# Mutating a minibinder against very short patch repair endonuclease

The target was bacterial very short patch repair endonuclease.

Target sequence: MADIISPEQRSALMSRIRGKNTKPEQLVRRGLFSKGFRFRLHDTKLSGKPDLVFPKYRTVLFVNGCFWHGHNCILFRMPSTNRAFWETKIKRNRENDASNIALLAAEGWKVITLWECAIRGKDDQDVSTVLDLLAELIRENSTEKVMSIAGQQRGSK

Starting binder: QLRVMSNSDMSEEEFAAFMRALQRYLRRLRRRLRRNGRDERDVERVEKAKEFMREFRRSYLRKRAEQ

Structure prediction before any mutation:
Amino acid sequence: MADIISPEQRSALMSRIRGKNTKPEQLVRRGLFSKGFRFRLHDTKLSGKPDLVFPKYRTVLFVNGCFWHGHNCILFRMPSTNRAFWETKIKRNRENDASNIALLAAEGWKVITLWECAIRGKDDQDVSTVLDLLAELIRENSTEKVMSIAGQQRGSK
Amino acid sequence: QLRVMSNSDMSEEEFAAFMRALQRYLRRLRRRLRRNGRDERDVERVEKAKEFMREFRRSYLRKRAEQ
Repeated sequence: MADIISPEQRSALMSRIRGKNTKPEQLVRRGLFSKGFRFRLHDTKLSGKPDLVFPKYRTVLFVNGCFWHGHNCILFRMPSTNRAFWETKIKRNRENDASNIALLAAEGWKVITLWECAIRGKDDQDVSTVLDLLAELIRENSTEKVMSIAGQQRGSK
Repeated sequence: QLRVMSNSDMSEEEFAAFMRALQRYLRRLRRRLRRNGRDERDVERVEKAKEFMREFRRSYLRKRAEQ
């Protein structure tokens, strides 16, 4: 039967597959910029190459995909196929994350991790709430140097 | 429901990796300090790194003992 897609439909499909127009990072960049934040995207001297760097607040932000970084949440499921490979890969990624965060914090940076589960699949109101919380954490003069924002964990209450 | 979580939620493996990275960083700072003739900024960075390592270890271990 006619499953012929137009060039425009094919282009939209490929764009969605590549993720160019739906990245949580872009949503966060636009939201924080509209709130008056200015940041650097390209500071290769910082461990882990944080997604956003806010020099005014000596703060860095990582926007992490939950699967690739092994976050214990509803978006993460360990694959049943080739499980040993994925367990090793994700464990190494977690260790690298810890190392990068440690180096940044030791240099005096406040490190915030925003997990994908906090914003993926959420409506505009929920996303706005996440952006408000991010703004608060970035501006806060806290003794805690390492923080994260996540959605509800699987099986929590 | 959003959750804000602090640095104390690390697994033992993650904590060990974190501490190894801090030790490696401190060794690099000390090596730099010897090369640069004990520059005041390098001295301060070494002392800050040492203090951070002590406080981070103490906080992690205290929280685990309370749980």

Every structure and outcome described here was computed, and none was measured in an experiment.

## The binder's strand and helices

The first mutant carried E13L, in the binder's first helix. The starting design could not be placed reliably on the target, so E13 had no contacts to assign. The variant was predicted to be about as able to bind as before. Its position remained uncertain too, and the starting design stayed as the baseline.

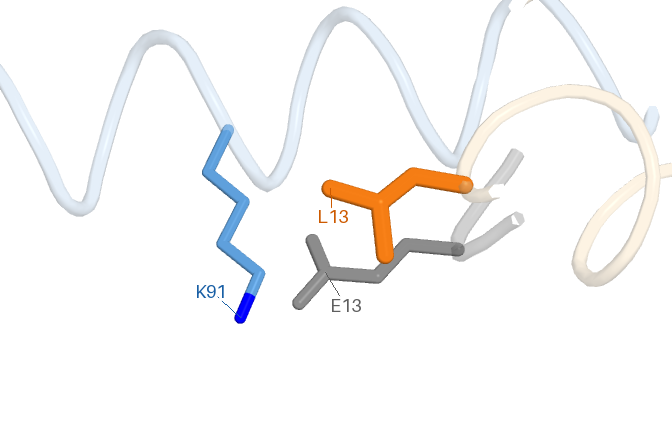
E13L near target K91, with the old side chain in gray, the new one in orange and target residues in blue. Here and below, any dashes link polar atoms that lie close in one sampled model; a bond that most other predictions lack is treated as absent in the text.

Next came M5P in the binder's N-terminal strand and F18N in its first helix, again at residues without known partners. The model suggested lower affinity. No reliable complex emerged to explain this, although proline removes a backbone hydrogen-bond donor and asparagine gives up a large hydrophobic surface.

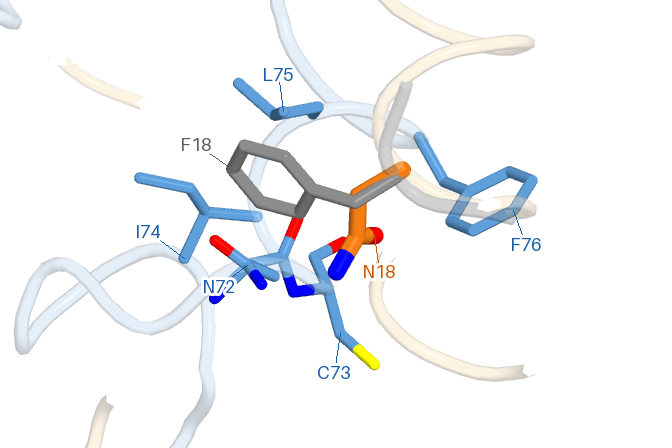
F18N near target N72 to F76, with the old binder superposed on the new pose.

A21L in the first helix was paired with R62E in the second, both at positions with no assignable contacts. This binder was expected to bind more avidly and became the baseline. It now had a defined pose, with L21 against A98 in a target helix and E62 making no lasting contact. Leucine plausibly covered a hydrophobic patch that alanine could not reach, but the two mutations were not tested separately.

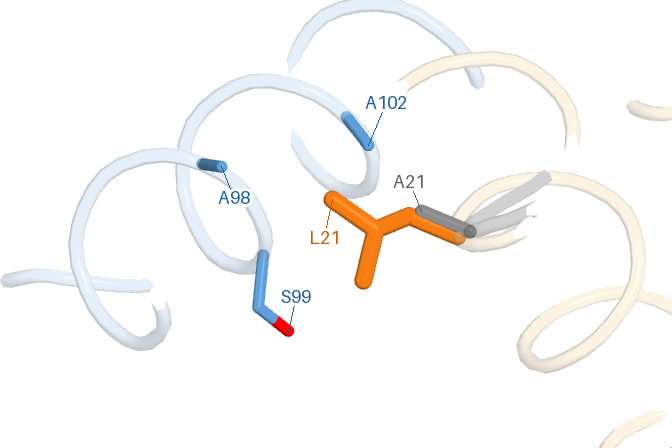
A21L beside target A98, S99 and A102, with the old binder superposed on the new pose.

## The far end of the second helix

S59E replaced a binder serine that hydrogen-bonded to target E144. The variant was predicted to be less able to bind and was dropped. The pose became uncertain again, perhaps because one carboxylate had been placed beside another.

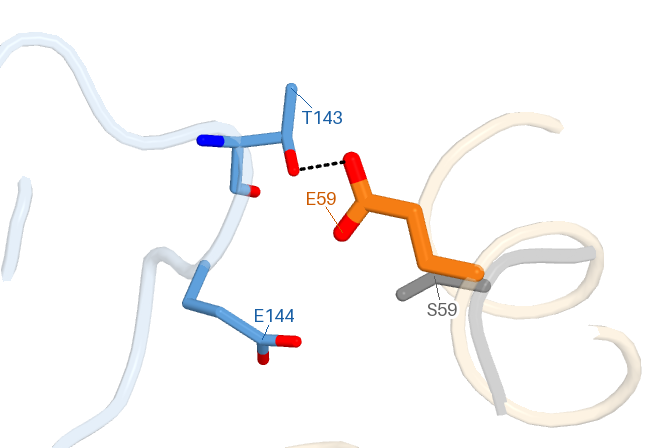
S59E beside target T143 and E144.

Y60W changed the neighboring binder residue, which had no consistent contact with the target. The model suggested much higher affinity, and this mutant became the baseline. W60 made no steady contact either. Elsewhere, binder K48 settled against target E107, while the S59 hydrogen bond to E144 disappeared. The tryptophan may have acted through the binder's own packing, but the contacts alone did not explain so large a gain.

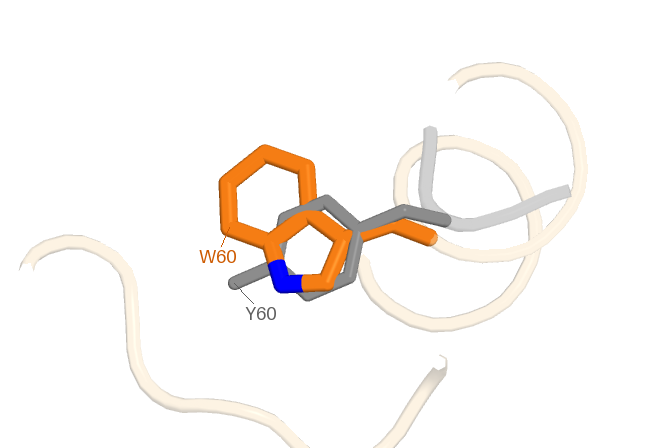
Y60W, with no target residue near enough to be drawn.

## The strand pairing and the patch around target E107

R3K and R45D were made together. Binder R3 paired backbone to backbone with target A150 and lay against Q153, while binder R45 formed a salt bridge with target E107. The mutant was expected to bind far less avidly than the baseline. K3 kept the backbone bond but not the Q153 contact, D45 left the interface, and binder Y25 lost its hydrogen bond to E107. Charge reversal beside E107 seemed the likelier cause, though R3K may have contributed.

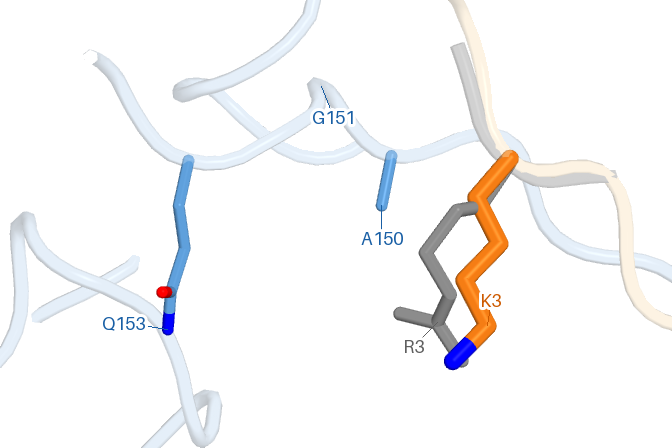
R3K beside target A150, G151 and Q153.

Y25E and F52E replaced an aromatic residue in each binder helix. Y25 rested on target L103, A106 and E107 and hydrogen-bonded to the last, while F52 covered target A105, A106 and K145. The variant was predicted to be much less able to bind, and it could not be placed reliably. Together the mutations probably stripped away hydrophobic cover and brought unwelcome negative charge toward E107.

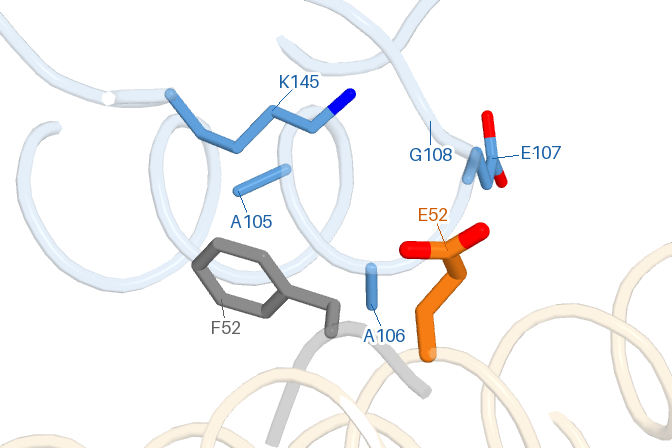
F52E beside target A105 to G108 and K145.

## The loop at target E144

S8A was combined with L21I. Binder S8, in the loop after the strand, hydrogen-bonded to target E144 through backbone and side chain, and L21 sat on target A98 and A102. The model suggested that affinity stayed about where it was, so the baseline was kept. A8 only grazed E144, and binder N7 lost its backbone bond to that residue. However, I21 kept leucine's partners and added target S99, binder S59 regained E144, and binder R3 bonded to the target's G151 backbone. These gains may have offset the losses.

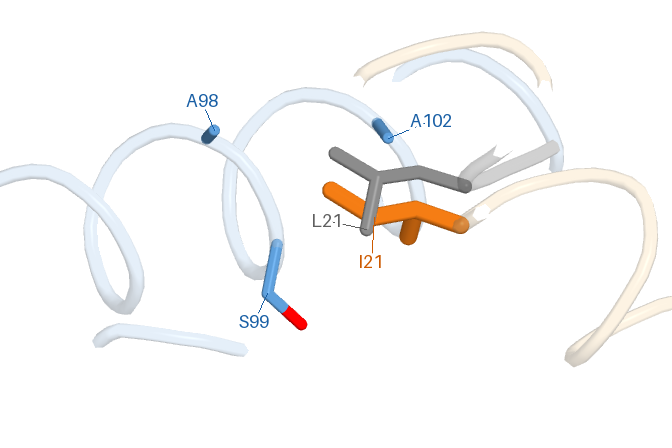
L21I beside target A98, S99 and A102.

The next mutant carried N7E and S59F. Binder N7 lay against target E144 and V146, with hydrogen bonds to E144 and the backbones of K145 and V146, whereas S59 only brushed E144. This binder was expected to bind far less avidly, and its pose was unresolved. Glutamate lacks asparagine's side-chain hydrogen-bond donor and could repel E144, although the bulky phenylalanine may also have mattered.

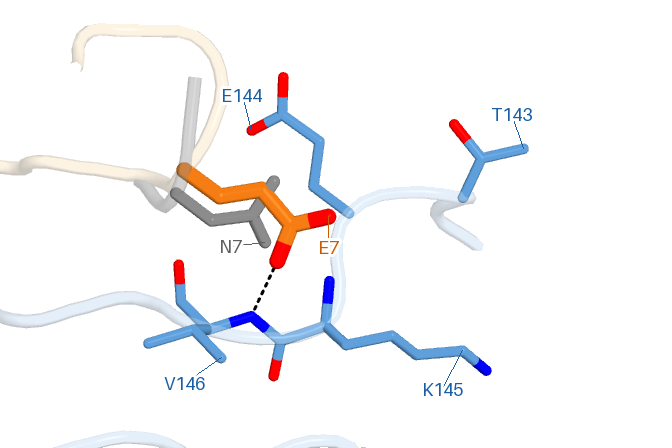
N7E beside target T143 to V146.

## The first helix against target A98 to A102

F18L altered a binder ring that lay on target I101 and A102. The variant was predicted to be far less able to bind, and no dependable pose remained. Since leucine is also hydrophobic, the site appeared to need the size or flat shape of phenylalanine.

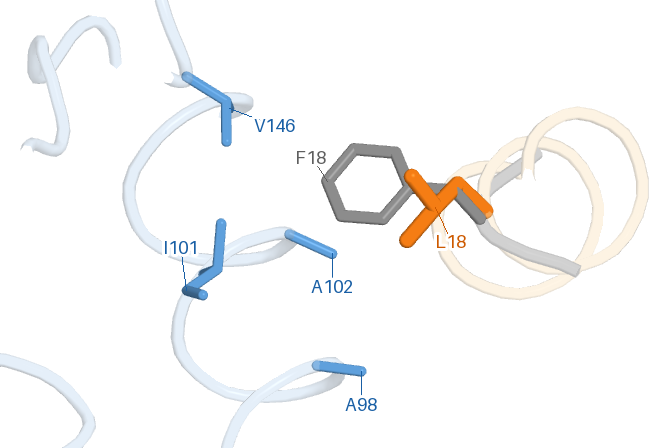
F18L near target A98, I101, A102 and V146, with the variant superposed on the earlier design's pose.

L21Q put an amide in place of the binder leucine on target A98 and A102. The model suggested lower affinity. Q21 still touched A98 and both contacted and hydrogen-bonded to S99, but it lost A102. The polar contact apparently did not repay the loss of hydrophobic packing.

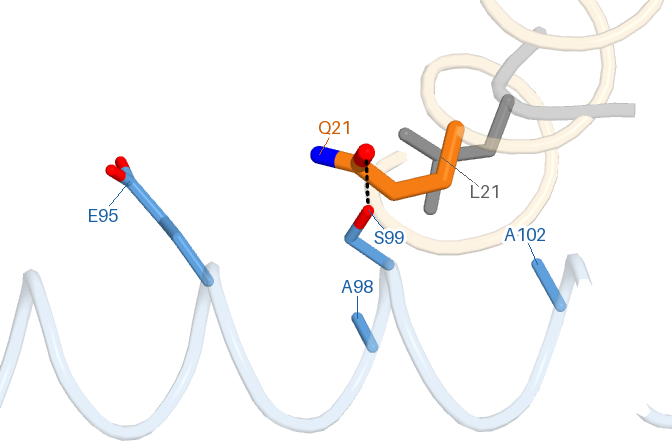
L21Q beside target E95, A98, S99 and A102.

L22A shortened the adjacent binder leucine, which also rested on target A102. The mutant was expected to bind far less avidly than the baseline. A22 scarcely reached A102. With only a methyl group on the target's side, the binder probably had to supply the bulk, and its own helix packing may have suffered too.

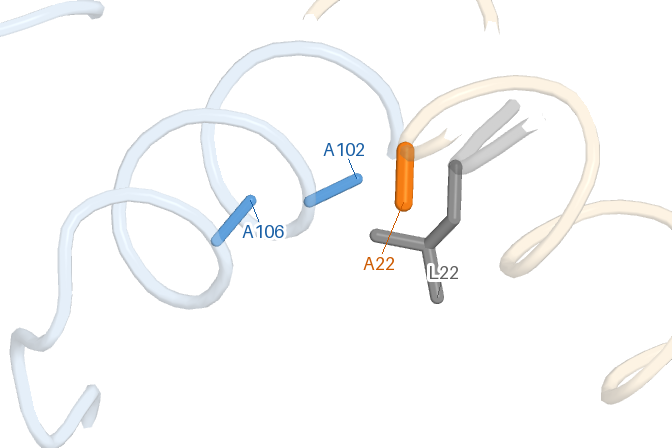
L22A beside target A102 and A106.

## The flanks and center of the interface

K48E reversed a charge in the binder's second helix. K48 lay along target E107 and G108, close to the similarly charged target R58. The variant was predicted to be much less able to bind. E48 lost the lysine's contacts and only skimmed target A106, although binder S59 recovered its bond to E144. Any relief of repulsion from R58 was apparently outweighed by lost packing and a new acid near E107.

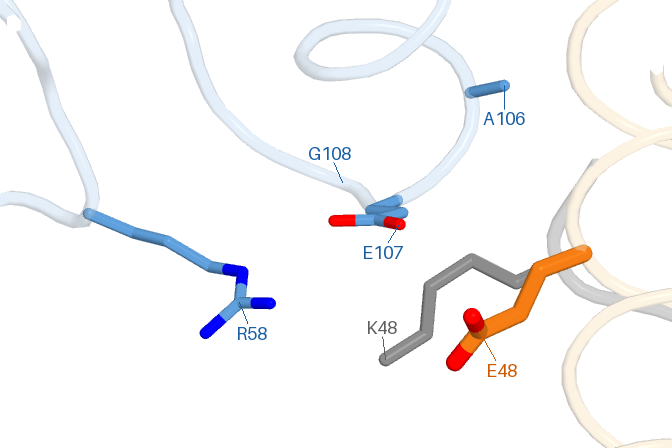
K48E beside target R58, A106, E107 and G108.

L2D was paired with L21I. Binder L2, just ahead of the strand, nestled against target A118 and V130, while L21 covered A98 and A102. The model suggested lower affinity. D2 had no stable partner, and binder R3 lost target Q153, though binder V4 gained target L137. I21 made the same contacts as when it was tolerated alongside S8A, which pointed to aspartate at a hydrophobic site as the likely cost.

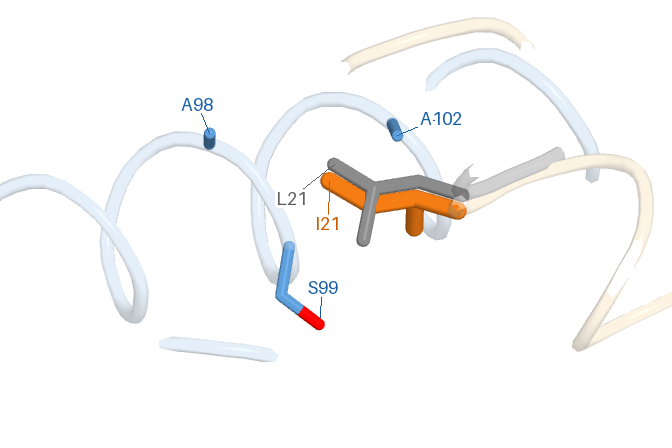
L21I next to target A98, S99 and A102.

L21N and L22M changed both binder leucines over target A102, the first of which also touched A98. This binder was expected to bind far less avidly. N21 contacted only S99, while M22 spanned A102 and A106. Binder K48 lost target E107, and contacts were gained between binder R3, F18 and S59 and target G151, V146 and E144, respectively. As with glutamine, a polar residue at 21 probably covered the alanines poorly, but methionine's share was unknown.

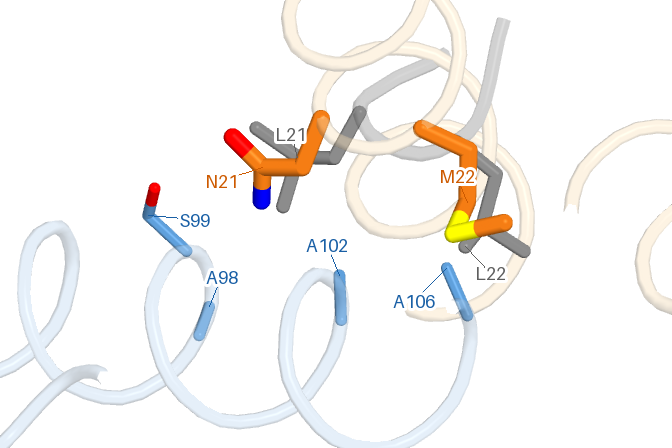
L21N and L22M beside target A98, S99, A102 and A106.

N7Q and F18V altered the binder asparagine bonded to target E144, K145 and V146 and the ring on target I101 and A102. The variant was predicted to be far less able to bind and had no trustworthy pose. Given the F18L result, the still smaller valine could have accounted for this, so the effect of lengthening the amide remained open.

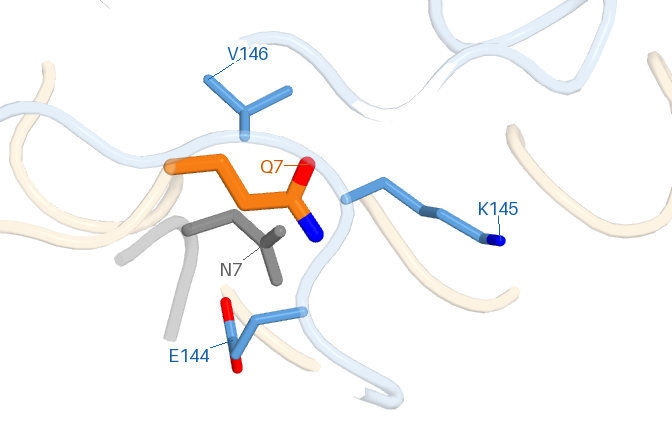
N7Q beside target E144, K145 and V146.

R3H came with L22Y. Binder R3 contacted target A150 and Q153, and L22 sat on target A102. The model suggested much lower affinity and gave no clear placement. Histidine may have lacked arginine's reach, or tyrosine may have crowded the helices, and the two effects could not be separated.

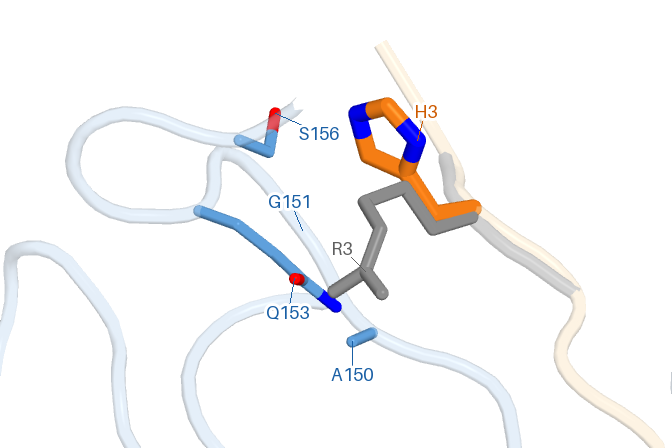
R3H beside target A150, G151, Q153 and S156.

L21F set an aromatic ring where binder L21 met target A98 and A102. The mutant was expected to bind far less avidly, and its pose was ill defined. Since leucine and isoleucine both fitted here, the ring was probably too large or rigid.

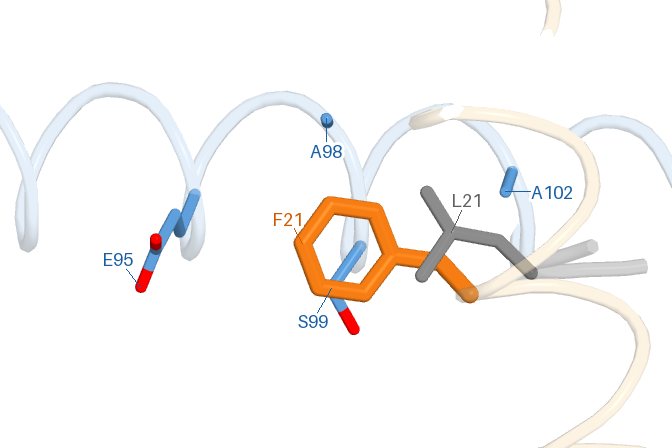
L21F beside target E95, A98, S99 and A102.

Q1H was combined with L22M. The binder's terminal Q1 lightly touched target A150, G151 and Q152, while L22 rested on target A102. The variant was predicted to be much less able to bind. H1 lay against Q152, M22 hardly met A102, and binder K48 again lost target E107. That loss appeared in both mutants containing L22M, casting suspicion on methionine without isolating it.

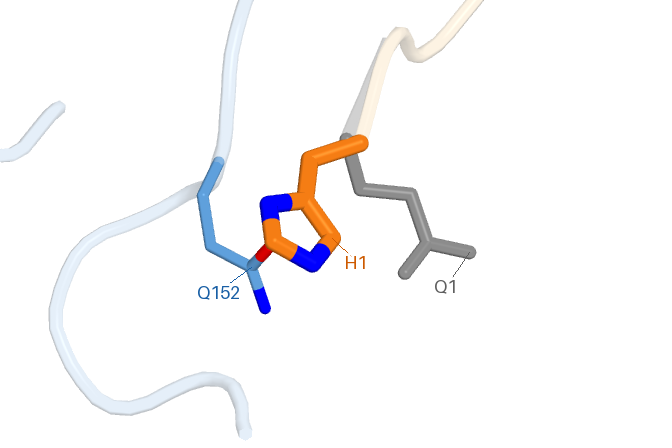
Q1H beside target Q152.

## The interface as a whole

The best design carried A21L, Y60W and R62E, and was predicted to bind far better than the start, in a well-defined pose.

Final binder: QLRVMSNSDMSEEEFAAFMRLLQRYLRRLRRRLRRNGRDERDVERVEKAKEFMREFRRSWLEKRAEQ

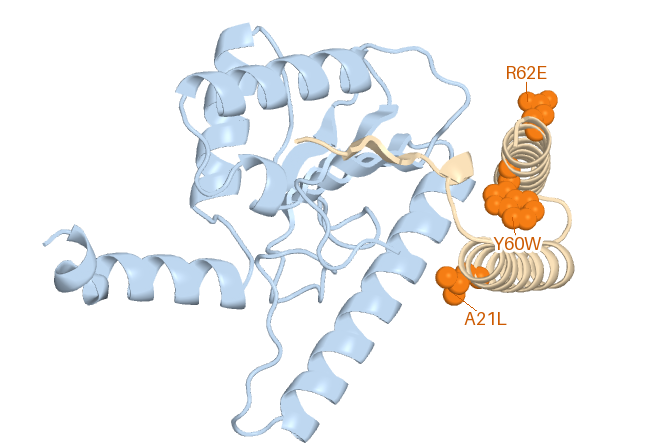
The final complex, with the target in pale blue, the binder in pale orange and side chains that differ from the start as orange spheres.

The predictions favored hydrophobic cover for the target's alanine-rich helix, closely matched in size. On the binder, that meant phenylalanine at 18, leucine or possibly isoleucine at 21, and leucine at 22. Smaller residues at 18 or 22 and polar or aromatic ones at 21 were disfavored. Binder Y25 and F52, tested only as a pair, extended this cover over target A105 and A106. Target E107 was best served by the hydroxyl of binder Y25 and the positive charges of R45 and K48, and every mutant with an acid at these positions was predicted to bind much more weakly.

Alongside, the favored design paired the backbones of binder R3 and M5 with target A150 and S148, and placed hydrophobic binder L2 and V4 against target A118, V130 and L133. Binder S6, N7 and S8 offered neutral hydrogen-bonding groups to target E144, with N7 also holding the adjoining backbone and S8 appearing more dispensable. The predictions argued against acids at binder positions 2, 7 and 59, although only S59E was tested alone. They also strongly favored tryptophan at binder position 60, even though it had no lasting contact with the target.